Q: How does an antibody grip a largely helical surface where aromatic and small nonpolar side chains lie among charged ones? The target is a glutathione S-transferase C-terminal domain-containing protein from Sphingomonadales, possibly just one domain of it.

Target: MAGFGSYDRVMDTLDGCLSSRDYVCGKRFTMADVYVGAAVDWGLQFETMPARDSFAAYAKRLRARDAYKRSTGAAGG

Starting Fv: VH: QVQLQQSGAELARPGASVKLSCKATGYDFLIGYIQWVKQRPGQGMEWIGAIDPLLGLTRYTQKFKGKATLTADKSSSTAFMQLRSLASEDSAVYYCARIGFGTYIGSASYWGQGTTLTVSS VL: QAVVTQESALTTSPGETVTLTCRSSTGAVTTSNHANWVQEKPDHLFTGLIGGTSNRTPGVPARFSGSLIGDKAALTITGAQTEDEAIYFCALLIKGHYVFGGGTKLTVL

The two are predicted to dock like this:
């Protein structure tokens, strides 16, 4: 059964991944970032994830993409 | 343009359940959360919770755990709130909304027109 | 339990600048509280004005601005108009949940 330590390992793994990469799969934004980005955004907003530097930096990078998409007329609210 | 269209007024008896709907148009339903708010006359506004339609993640204020269940149907771009074991204190206007904050998903604030629920015997 | 406090009522005149405030019982309001402002007009007509402290919803007039002033979130209406007469609610994210203030009734005479 997954316990407290299992959650910490997931957070440590994600932290390691995002500390060395701009996006989950490397230098290019992919579908993986849609899912991981949504999870990180939810967790940071509703305080269900630790506020690590890599998570915050990742969220900033994704926010910059979203602002660009809106400025070019991409759909969304 | 972004629009949240809520289902019509509901009349229910104590002990029953009701399922309220919120259809989103004018944006990609999978981008952004749908949040639910209760407004009773003289009681102000209470945040019930939120759902992320993409991941199915939900968050509830403690008072509403067990009372409200949030779901979303991606194919119809519709969010739902089921209220169980209805009592007179559940009589209220219920809003769905995008309560925005500065994130990559979206910061704009949009509100549905509200659904009036009346619980009477 | 967190309480969000707003002025119960404010009166202004057309063309004046008015500032509504939003205070948290748990401490100073910061950008991490993601202040939101919503306008309620008669018959439960809700219009979202500001999200994430200062981000104006598309279509909302430029006279509405959101900010932090001291320890509070603030909604400023620069050059108030008679149609701005309404009830204004703020909401703050506090400990993973949004908490609404009691609303400010703005009268424009």
């Amino acid at each position: 059964m997954a316990g407290f330590g299992s959650y910490d390992r997931v957070m440590d793994t994600l932290d390691g991944c995002l500390s060395s990469r701009d996006y989950v799969c490397g230098k290019r934004f992919t579908m993986a970032d849609v899912y991981v980005g949504a999870a990180v955004d939810w967790g940071l907003q509703f305080e269900t994830m630790p506020a690590r530097d890599s998570f915050a930096a990742y969220a900033k990078r994704l926010r910059a993409r979203d602002a660009y998409k809106r400025s070019t007329g991409a759909a969304g609210g | 343009q972004v629009q949240l269209q809520q289902s019509g007024a509901e009349l229910a008896r104590p002990g029953a359940s009701v399922k309220l709907s919120c259809k989103a148009t004018g944006y990609d339903f999978l981008i952004g959360y749908i949040q639910w708010v209760k407004q009773r006359p003289g009681q102000g506004m209470e945040w019930i919770g939120a759902i992320d339609p993409l991941l199915g993640l939900t968050r509830y204020t403690q008072k509403f755990k067990g009372k409200a269940t949030l779901t979303a149907d991606k194919s119809s771009s519709t969010a739902f709130m089921q209220l169980r074991s209805l009592a007179s204190e559940d009589s209220a206007v219920y809003y769905c909304a995008r309560i925005g904050f500065g994130t990559y998903i979206g910061s704009a604030s949009y509100w549905g027109q509200g659904t009036t629920l009346t619980v009477s015997s | 339990q967190a309480v969000v406090t707003q002025e119960s009522a404010l009166t202004t005149s057309p063309g004046e600048t008015v500032t509504l405030t939003c205070r948290s019982s748990t401490g100073a309001v910061t950008t991490s509280n993601h202040a939101n402002w919503v306008q309620e007009k008669p018959d439960h007509l809700f219009t979202g004005l500001i999200g994430g402290t200062s981000n104006r919803t598309p279509g909302v007039p430029a006279r509405f601005s959101g900010s932090l002033i001291g320890d509070k979130a603030a909604l400023t209406i620069t050059g108030a108009q008679t149609e701005d007469e309404a009830i204004y609610f703020c909401a703050l994210l506090i400990k993973g949940h949004y908490v609404f203030g009691g609303g400010t009734k703005l009268t424009v005479l």

A: It must cover the nonpolar patches without leaving buried charges unpartnered. All structures and outcomes here come from computation, not experiment. Numbering is sequential along each chain; residues marked VH or VL are the binder's, and the rest are the target's.

Initially, VH CDR-H2 lies against Val34, Tyr35, Ala38, Ala39 and Trp42. VH Tyr33 and VH Thr103 hydrogen-bond to Asp41, while VL Leu93 rests on Gln45 and Phe46. Each mutant builds on the incumbent, the best design so far.

Q: How does the mutant with VH Ile51Val and VL Gly96Phe fare against the start?

A: It is predicted to fare worse. VH Ile51 in CDR-H2 only grazes Trp42, and VL Gly96 in CDR-L3 grazes Phe46 and Glu47. The mutant has no reliable pose to explain the loss.

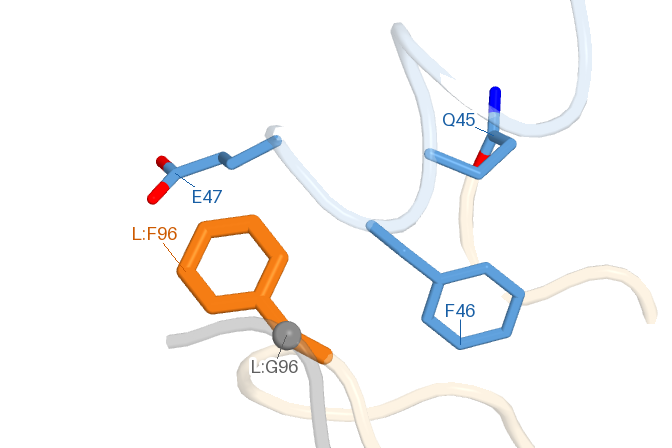
VL Gly96Phe near Gln45, Phe46 and Glu47, with the old side chain gray, the new orange and target residues blue. Each close-up shows one of several predicted models, with close polar atoms joined by dashes; the text counts only contacts that most of the models share.

Q: Does the binder bind better with VH Tyr33Phe and VH Ile105Gly?

A: Yes, better in the prediction, making this the incumbent. In CDR-H1, VH Phe33 lacks the hydroxyl and packs against Asp41 and Trp42, where tyrosine made hydrogen bonds. VH Gly105 in CDR-H3 brushes Arg63, where isoleucine brushed Asp41. The pose shifts, and VL Tyr98 hydrogen-bonds to Gln45. Either edit could be responsible.

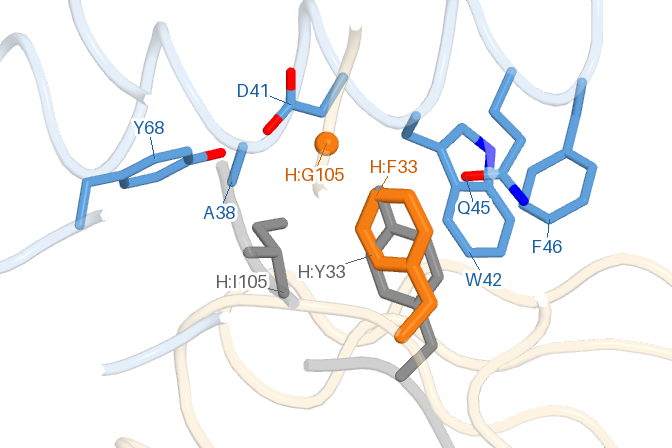
VH Tyr33Phe and VH Ile105Gly with Asp41, Trp42 and Phe46.

Q: With VH Leu54Tyr and VH Phe101Asp, is binding kept, gained or lost?

A: Some is likely lost. VH Leu54 covers Val34 and Tyr35, and VH Phe101 skims Asp41. An aspartate there might be repelled, but no dependable pose shows it.

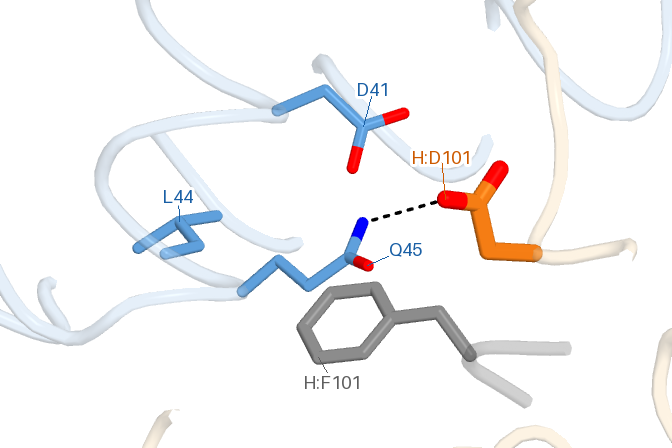
VH Phe101Asp near Asp41, Leu44 and Gln45.

Q: How is binding affected by VH Ile51Leu and VL Gly96Leu?

A: Very negatively, by prediction. Both original residues sit at the interface's fringe, and the mutant finds no convincing pose. VL position 96 may need glycine's size or flexibility, though VH position 51 again changes too.

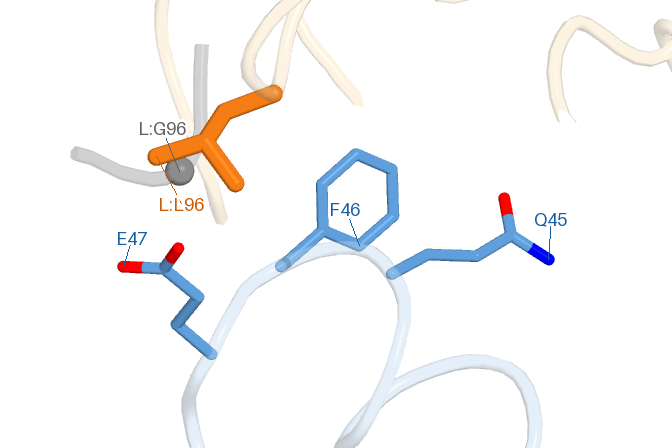
VL Gly96Leu near Gln45, Phe46 and Glu47.

Q: How do VH Ile31Lys and VH Leu55Phe fare?

A: Far worse, as modelled. VH Ile31 has no steady contact, whereas VH Leu55 nestles against Tyr35, Ala38 and Ala39. Without a trustworthy pose, neither the charge nor the ring can be blamed.

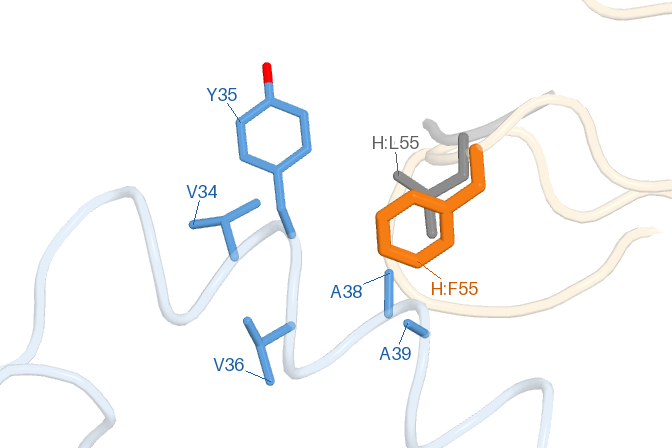
VH Leu55Phe, laid onto the earlier pose, near Tyr35, Ala38 and Ala39.

Q: Do VH Ile99Leu and VH Phe101Pro improve binding?

A: Yes, they are predicted to, and both carry forward. VH position 99 loses its faint touch on Gln45. VH Pro101 replaces a little-used ring, meeting Arg63 and making a backbone hydrogen bond to Gln45. In the shifted pose, VH Thr103 hydrogen-bonds to Asp41 and VH Tyr104 reaches Phe29, though VL Tyr98 loses its bond. Proline may steady CDR-H3.

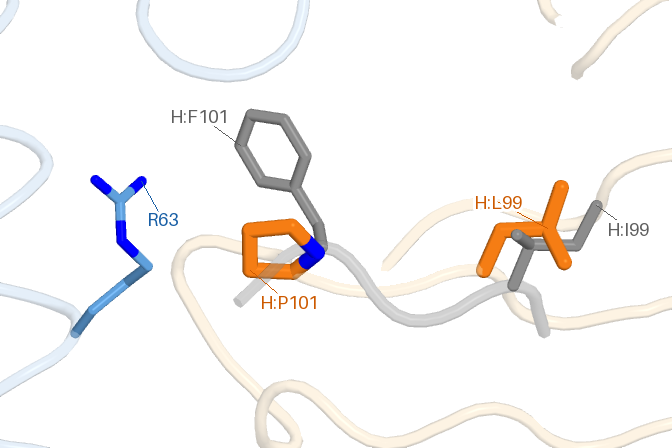
VH Phe101Pro and VH Ile99Leu near Arg63, with the old binder laid onto the new pose.

Q: Should VL His34Thr and VL Leu93Lys keep, gain or lose binding?

A: They are expected to lose some. VL Thr34 gives up histidine's contact with Gln45. VL Lys93 forms a salt bridge with Glu47 and bonds to the Gln45 backbone, but leaves Phe46. VH Pro101 also loses its contacts, so the new charge pair apparently cannot compensate.

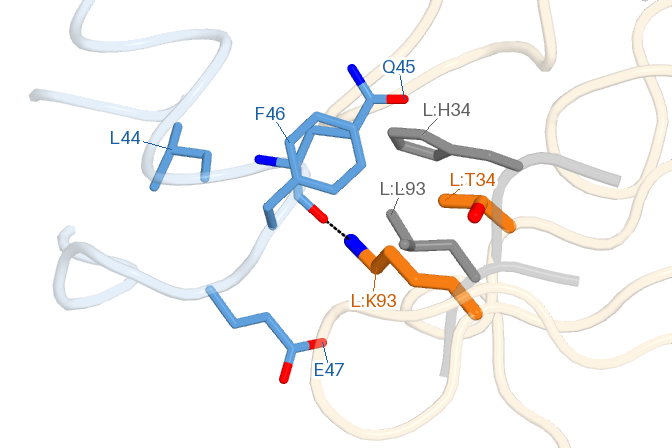
VL Leu93Lys and VL His34Thr with Gln45, Phe46 and Glu47.

Q: What do VH Leu57Phe and VH Gly102Pro do to binding?

A: They sharply weaken predicted binding. VH Phe57 keeps Trp42 and adds Ala39. VH Pro102 brushes only Asp41, whereas glycine also brushed Gln45 and Arg63, and VL His34 leaves Gln45. These modest changes hardly explain the drop.

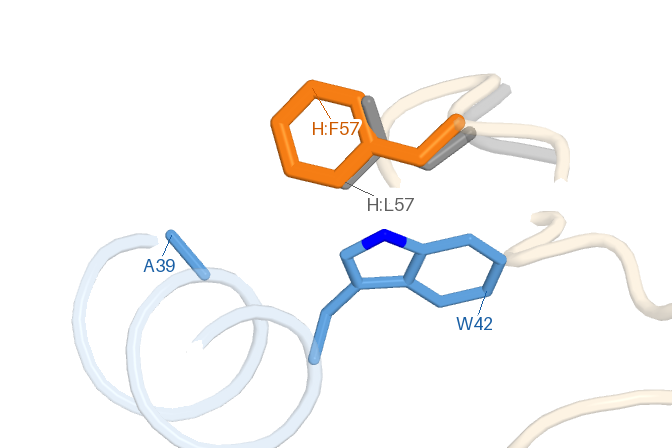
VH Leu57Phe with Ala39 and Trp42.

Q: How does VH Gly100Pro with VH Tyr104Leu compare with the incumbent?

A: It is computed to be far worse. Neither residue at VH position 100 holds a steady contact. VH Tyr104 spans Phe29, Val34, Gly37 and Leu62 and hydrogen-bonds to the Asp33 backbone; leucine meets only Leu44. The pose moves and VH Pro101 loses its contacts, plausibly because the loop has lost an anchor.

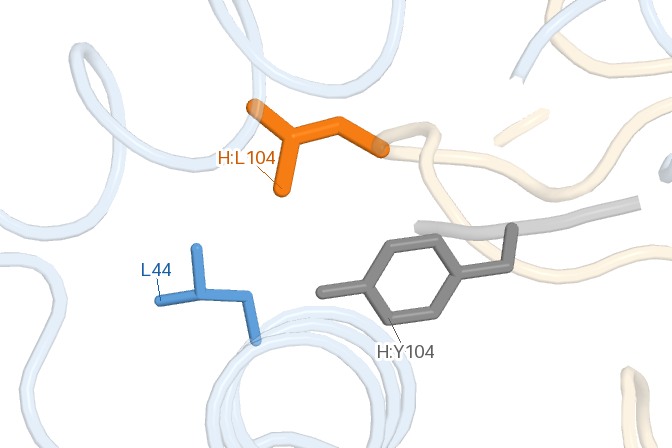
VH Tyr104Leu near Leu44, with the old binder laid onto the new pose.

Q: Is binding better with VH Leu55Ile and VL Gly96Val?

A: No, the prediction is far worse, with no credible pose. Both edits bring branching next to the backbone, which might disturb the fit against Tyr35, Ala38 and Ala39, or beside Phe46 and Glu47.

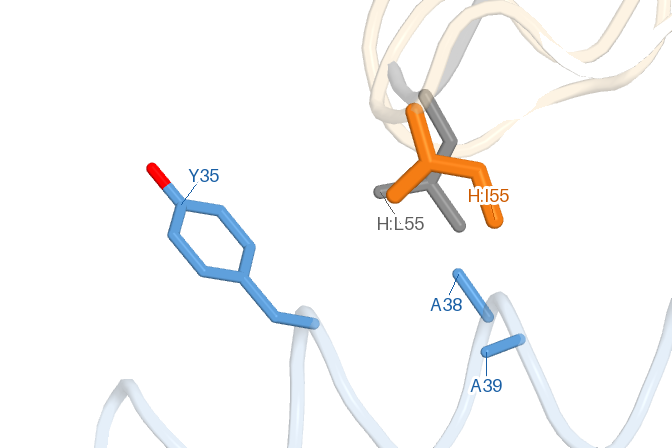
VH Leu55Ile near Tyr35, Ala38 and Ala39.

Q: Do VH Ile31Met and VH Tyr104Ser keep, gain or lose binding?

A: A loss is likely. VH Met31 presses on Val34, which isoleucine only skims. VH Ser104 makes a backbone hydrogen bond to Asp66 but abandons tyrosine's broad contacts, and VH Thr103 releases Asp41. Serine seems too small for this surface.

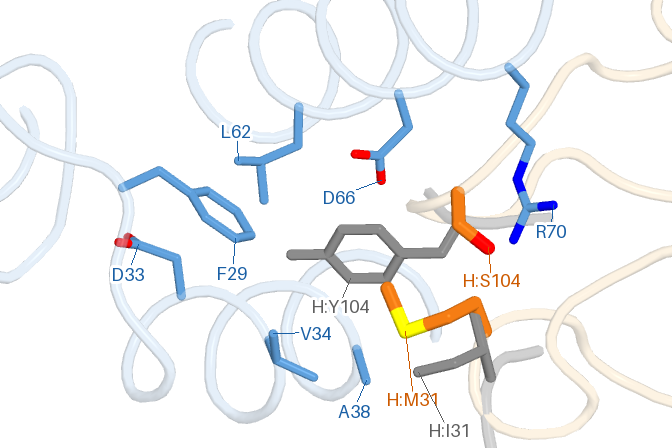
VH Tyr104Ser and VH Ile31Met with Phe29, Asp33, Val34, Leu62 and Asp66.

Q: How is binding affected by VH Leu54Tyr and VH Leu55Ile?

A: Strongly and negatively, in the model. VH Tyr54 retains Tyr35 but loses Val34, and VH Ile55 merely skims Ala39. The leucines' shape appears to matter along this helix, beyond simply being nonpolar.

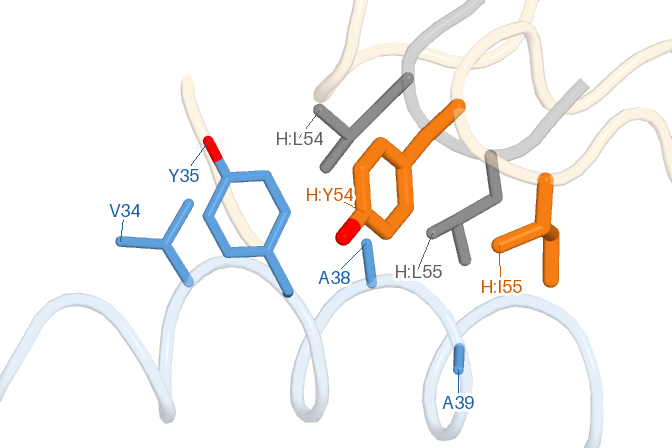
VH Leu54Tyr and VH Leu55Ile with Val34, Tyr35, Ala38 and Ala39.

Q: How do VH Thr58Ile and VH Gly102Leu fare?

A: They are predicted to fare worse. VH position 58 just brushes Trp42 either way. VH Leu102 improves on glycine's light touches, packing against Gln45 with a backbone hydrogen bond to Asp41. However, VH Pro101 loses its bond to Gln45, and VH Tyr104 loses Phe29 and Asp33. The added bulk may displace its neighbours.

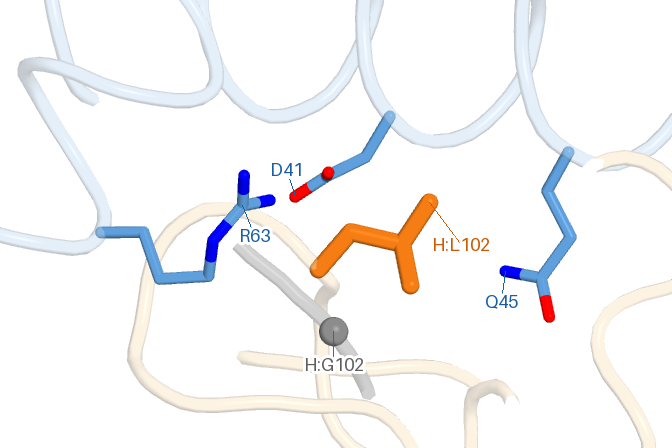
VH Gly102Leu with Asp41, Gln45 and Arg63.

Q: Does binding improve with VH Ala50Val and VL Tyr98Leu?

A: No, computed binding is much worse. VH Val50 touches Trp42 and Phe46 as alanine does, while VL Leu98 loses tyrosine's slight contact with Gln45. Framework residue VH Trp47 comes off Phe46, suggesting that these aromatics are less snugly enclosed.

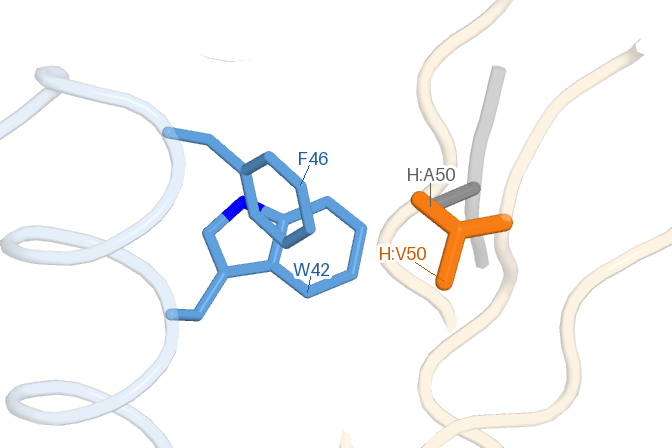
VH Ala50Val with Trp42 and Phe46.

Q: Is binding kept, gained or lost with VH Leu54Phe and VH Gly105Ile?

A: Much is likely lost. VH Phe54 keeps Tyr35 but drops Val34, and VH Ile105 forfeits glycine's backbone hydrogen bond to Asp66. The shifted pose adds CDR-H1 contacts with Val34 and Tyr35, but VH Tyr104 loses its bond to Asp33. Restoring isoleucine may crowd CDR-H3.

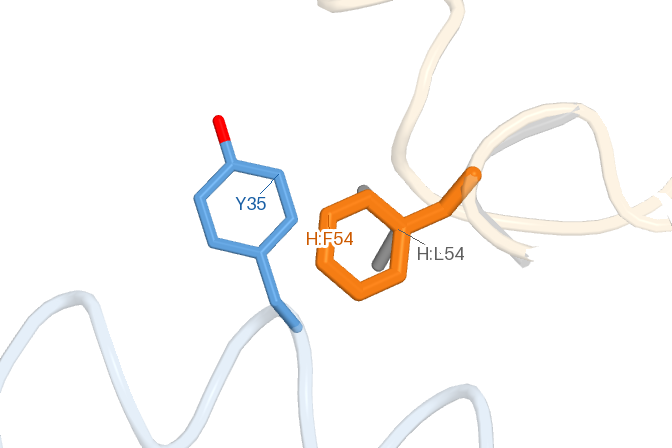
VH Leu54Phe near Tyr35, with the old binder laid onto the new pose.

Q: How is binding affected by VH Pro101Ala and VH Tyr104Arg?

A: Hardly at all, by prediction, so the incumbent stays. VH Ala101 only brushes Gln45, and VH Thr103 loses Asp41 and Leu62. VH Arg104 gives up Phe29, Val34 and Gly37 but keeps Leu62, bonds through its backbone to Asp41 and forms a salt bridge with Asp66. That pairing may offset the losses, despite nearby Arg65.

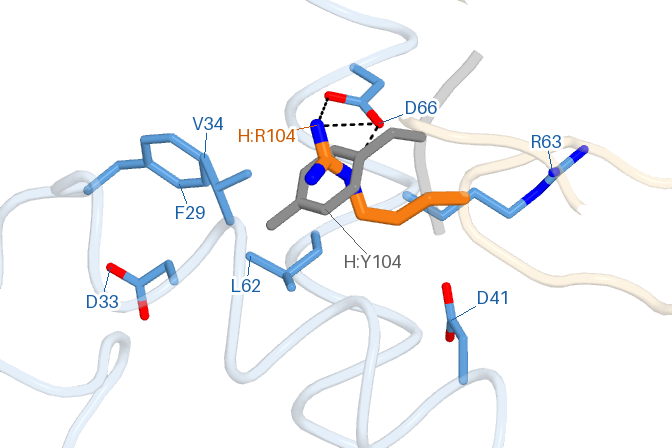
VH Tyr104Arg with Phe29, Asp41, Leu62 and Asp66.

Q: How does VH Leu55Phe with VH Gly100Pro fare?

A: It is predicted to fare better and becomes the incumbent. VH Phe55 keeps only Ala39 of leucine's partners, while VH Pro100 meets Trp42, which glycine does not. The pose shifts, bringing VH Asp28 and VH Leu30 onto Tyr35 as VH Ala50 leaves Trp42 and Phe46. Each edit appears in a much poorer mutant with another partner, so context evidently matters.

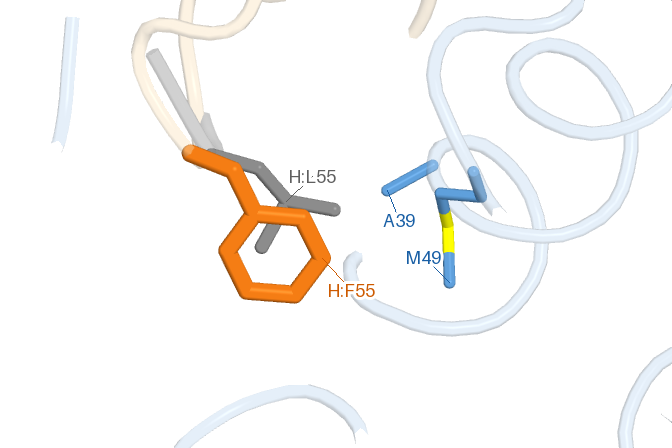
VH Leu55Phe near Ala39 and Met49, with the old binder laid onto the new pose.

Q: Which design is best overall?

A: This one, combining VH Tyr33Phe, Leu55Phe, Ile99Leu, Gly100Pro, Phe101Pro and Ile105Gly. Its predicted binding is far better than the start's, with moderate confidence in the interface.

Final Fv: VH: QVQLQQSGAELARPGASVKLSCKATGYDFLIGFIQWVKQRPGQGMEWIGAIDPLFGLTRYTQKFKGKATLTADKSSSTAFMQLRSLASEDSAVYYCARLPPGTYGGSASYWGQGTTLTVSS VL: QAVVTQESALTTSPGETVTLTCRSSTGAVTTSNHANWVQEKPDHLFTGLIGGTSNRTPGVPARFSGSLIGDKAALTITGAQTEDEAIYFCALLIKGHYVFGGGTKLTVL

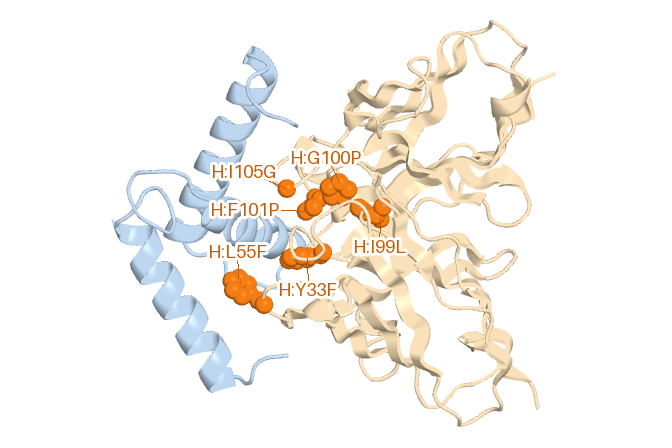
The final complex, target pale blue and binder pale orange, with side chains that differ from the start as orange spheres.

Q: What does this target want from a binder?

A: The predictions favor nonpolar cover for Trp42 and Phe46, supplied by VH Phe33, VH Trp47, VH Pro100, VH Pro101, VL Leu93 and VL Tyr98. Tyr35 takes packing from VH Leu30, VH Ile31 and VH Leu54, plus a hydrogen bond from VH Asp28, while VH Phe55 covers Ala39. VH position 104 suits a long side chain with a polar tip: tyrosine reaching the Asp33 backbone, or possibly arginine pairing with Asp66. At the edge, VH Arg59 pairs with Glu47.

They favor keeping glycine at VH positions 102 and 105 and VL position 96. They disfavor aromatics at VH position 54, isoleucine at VH position 55, and leucine or serine at VH position 104. Since every edit comes paired with another, these preferences remain inferences.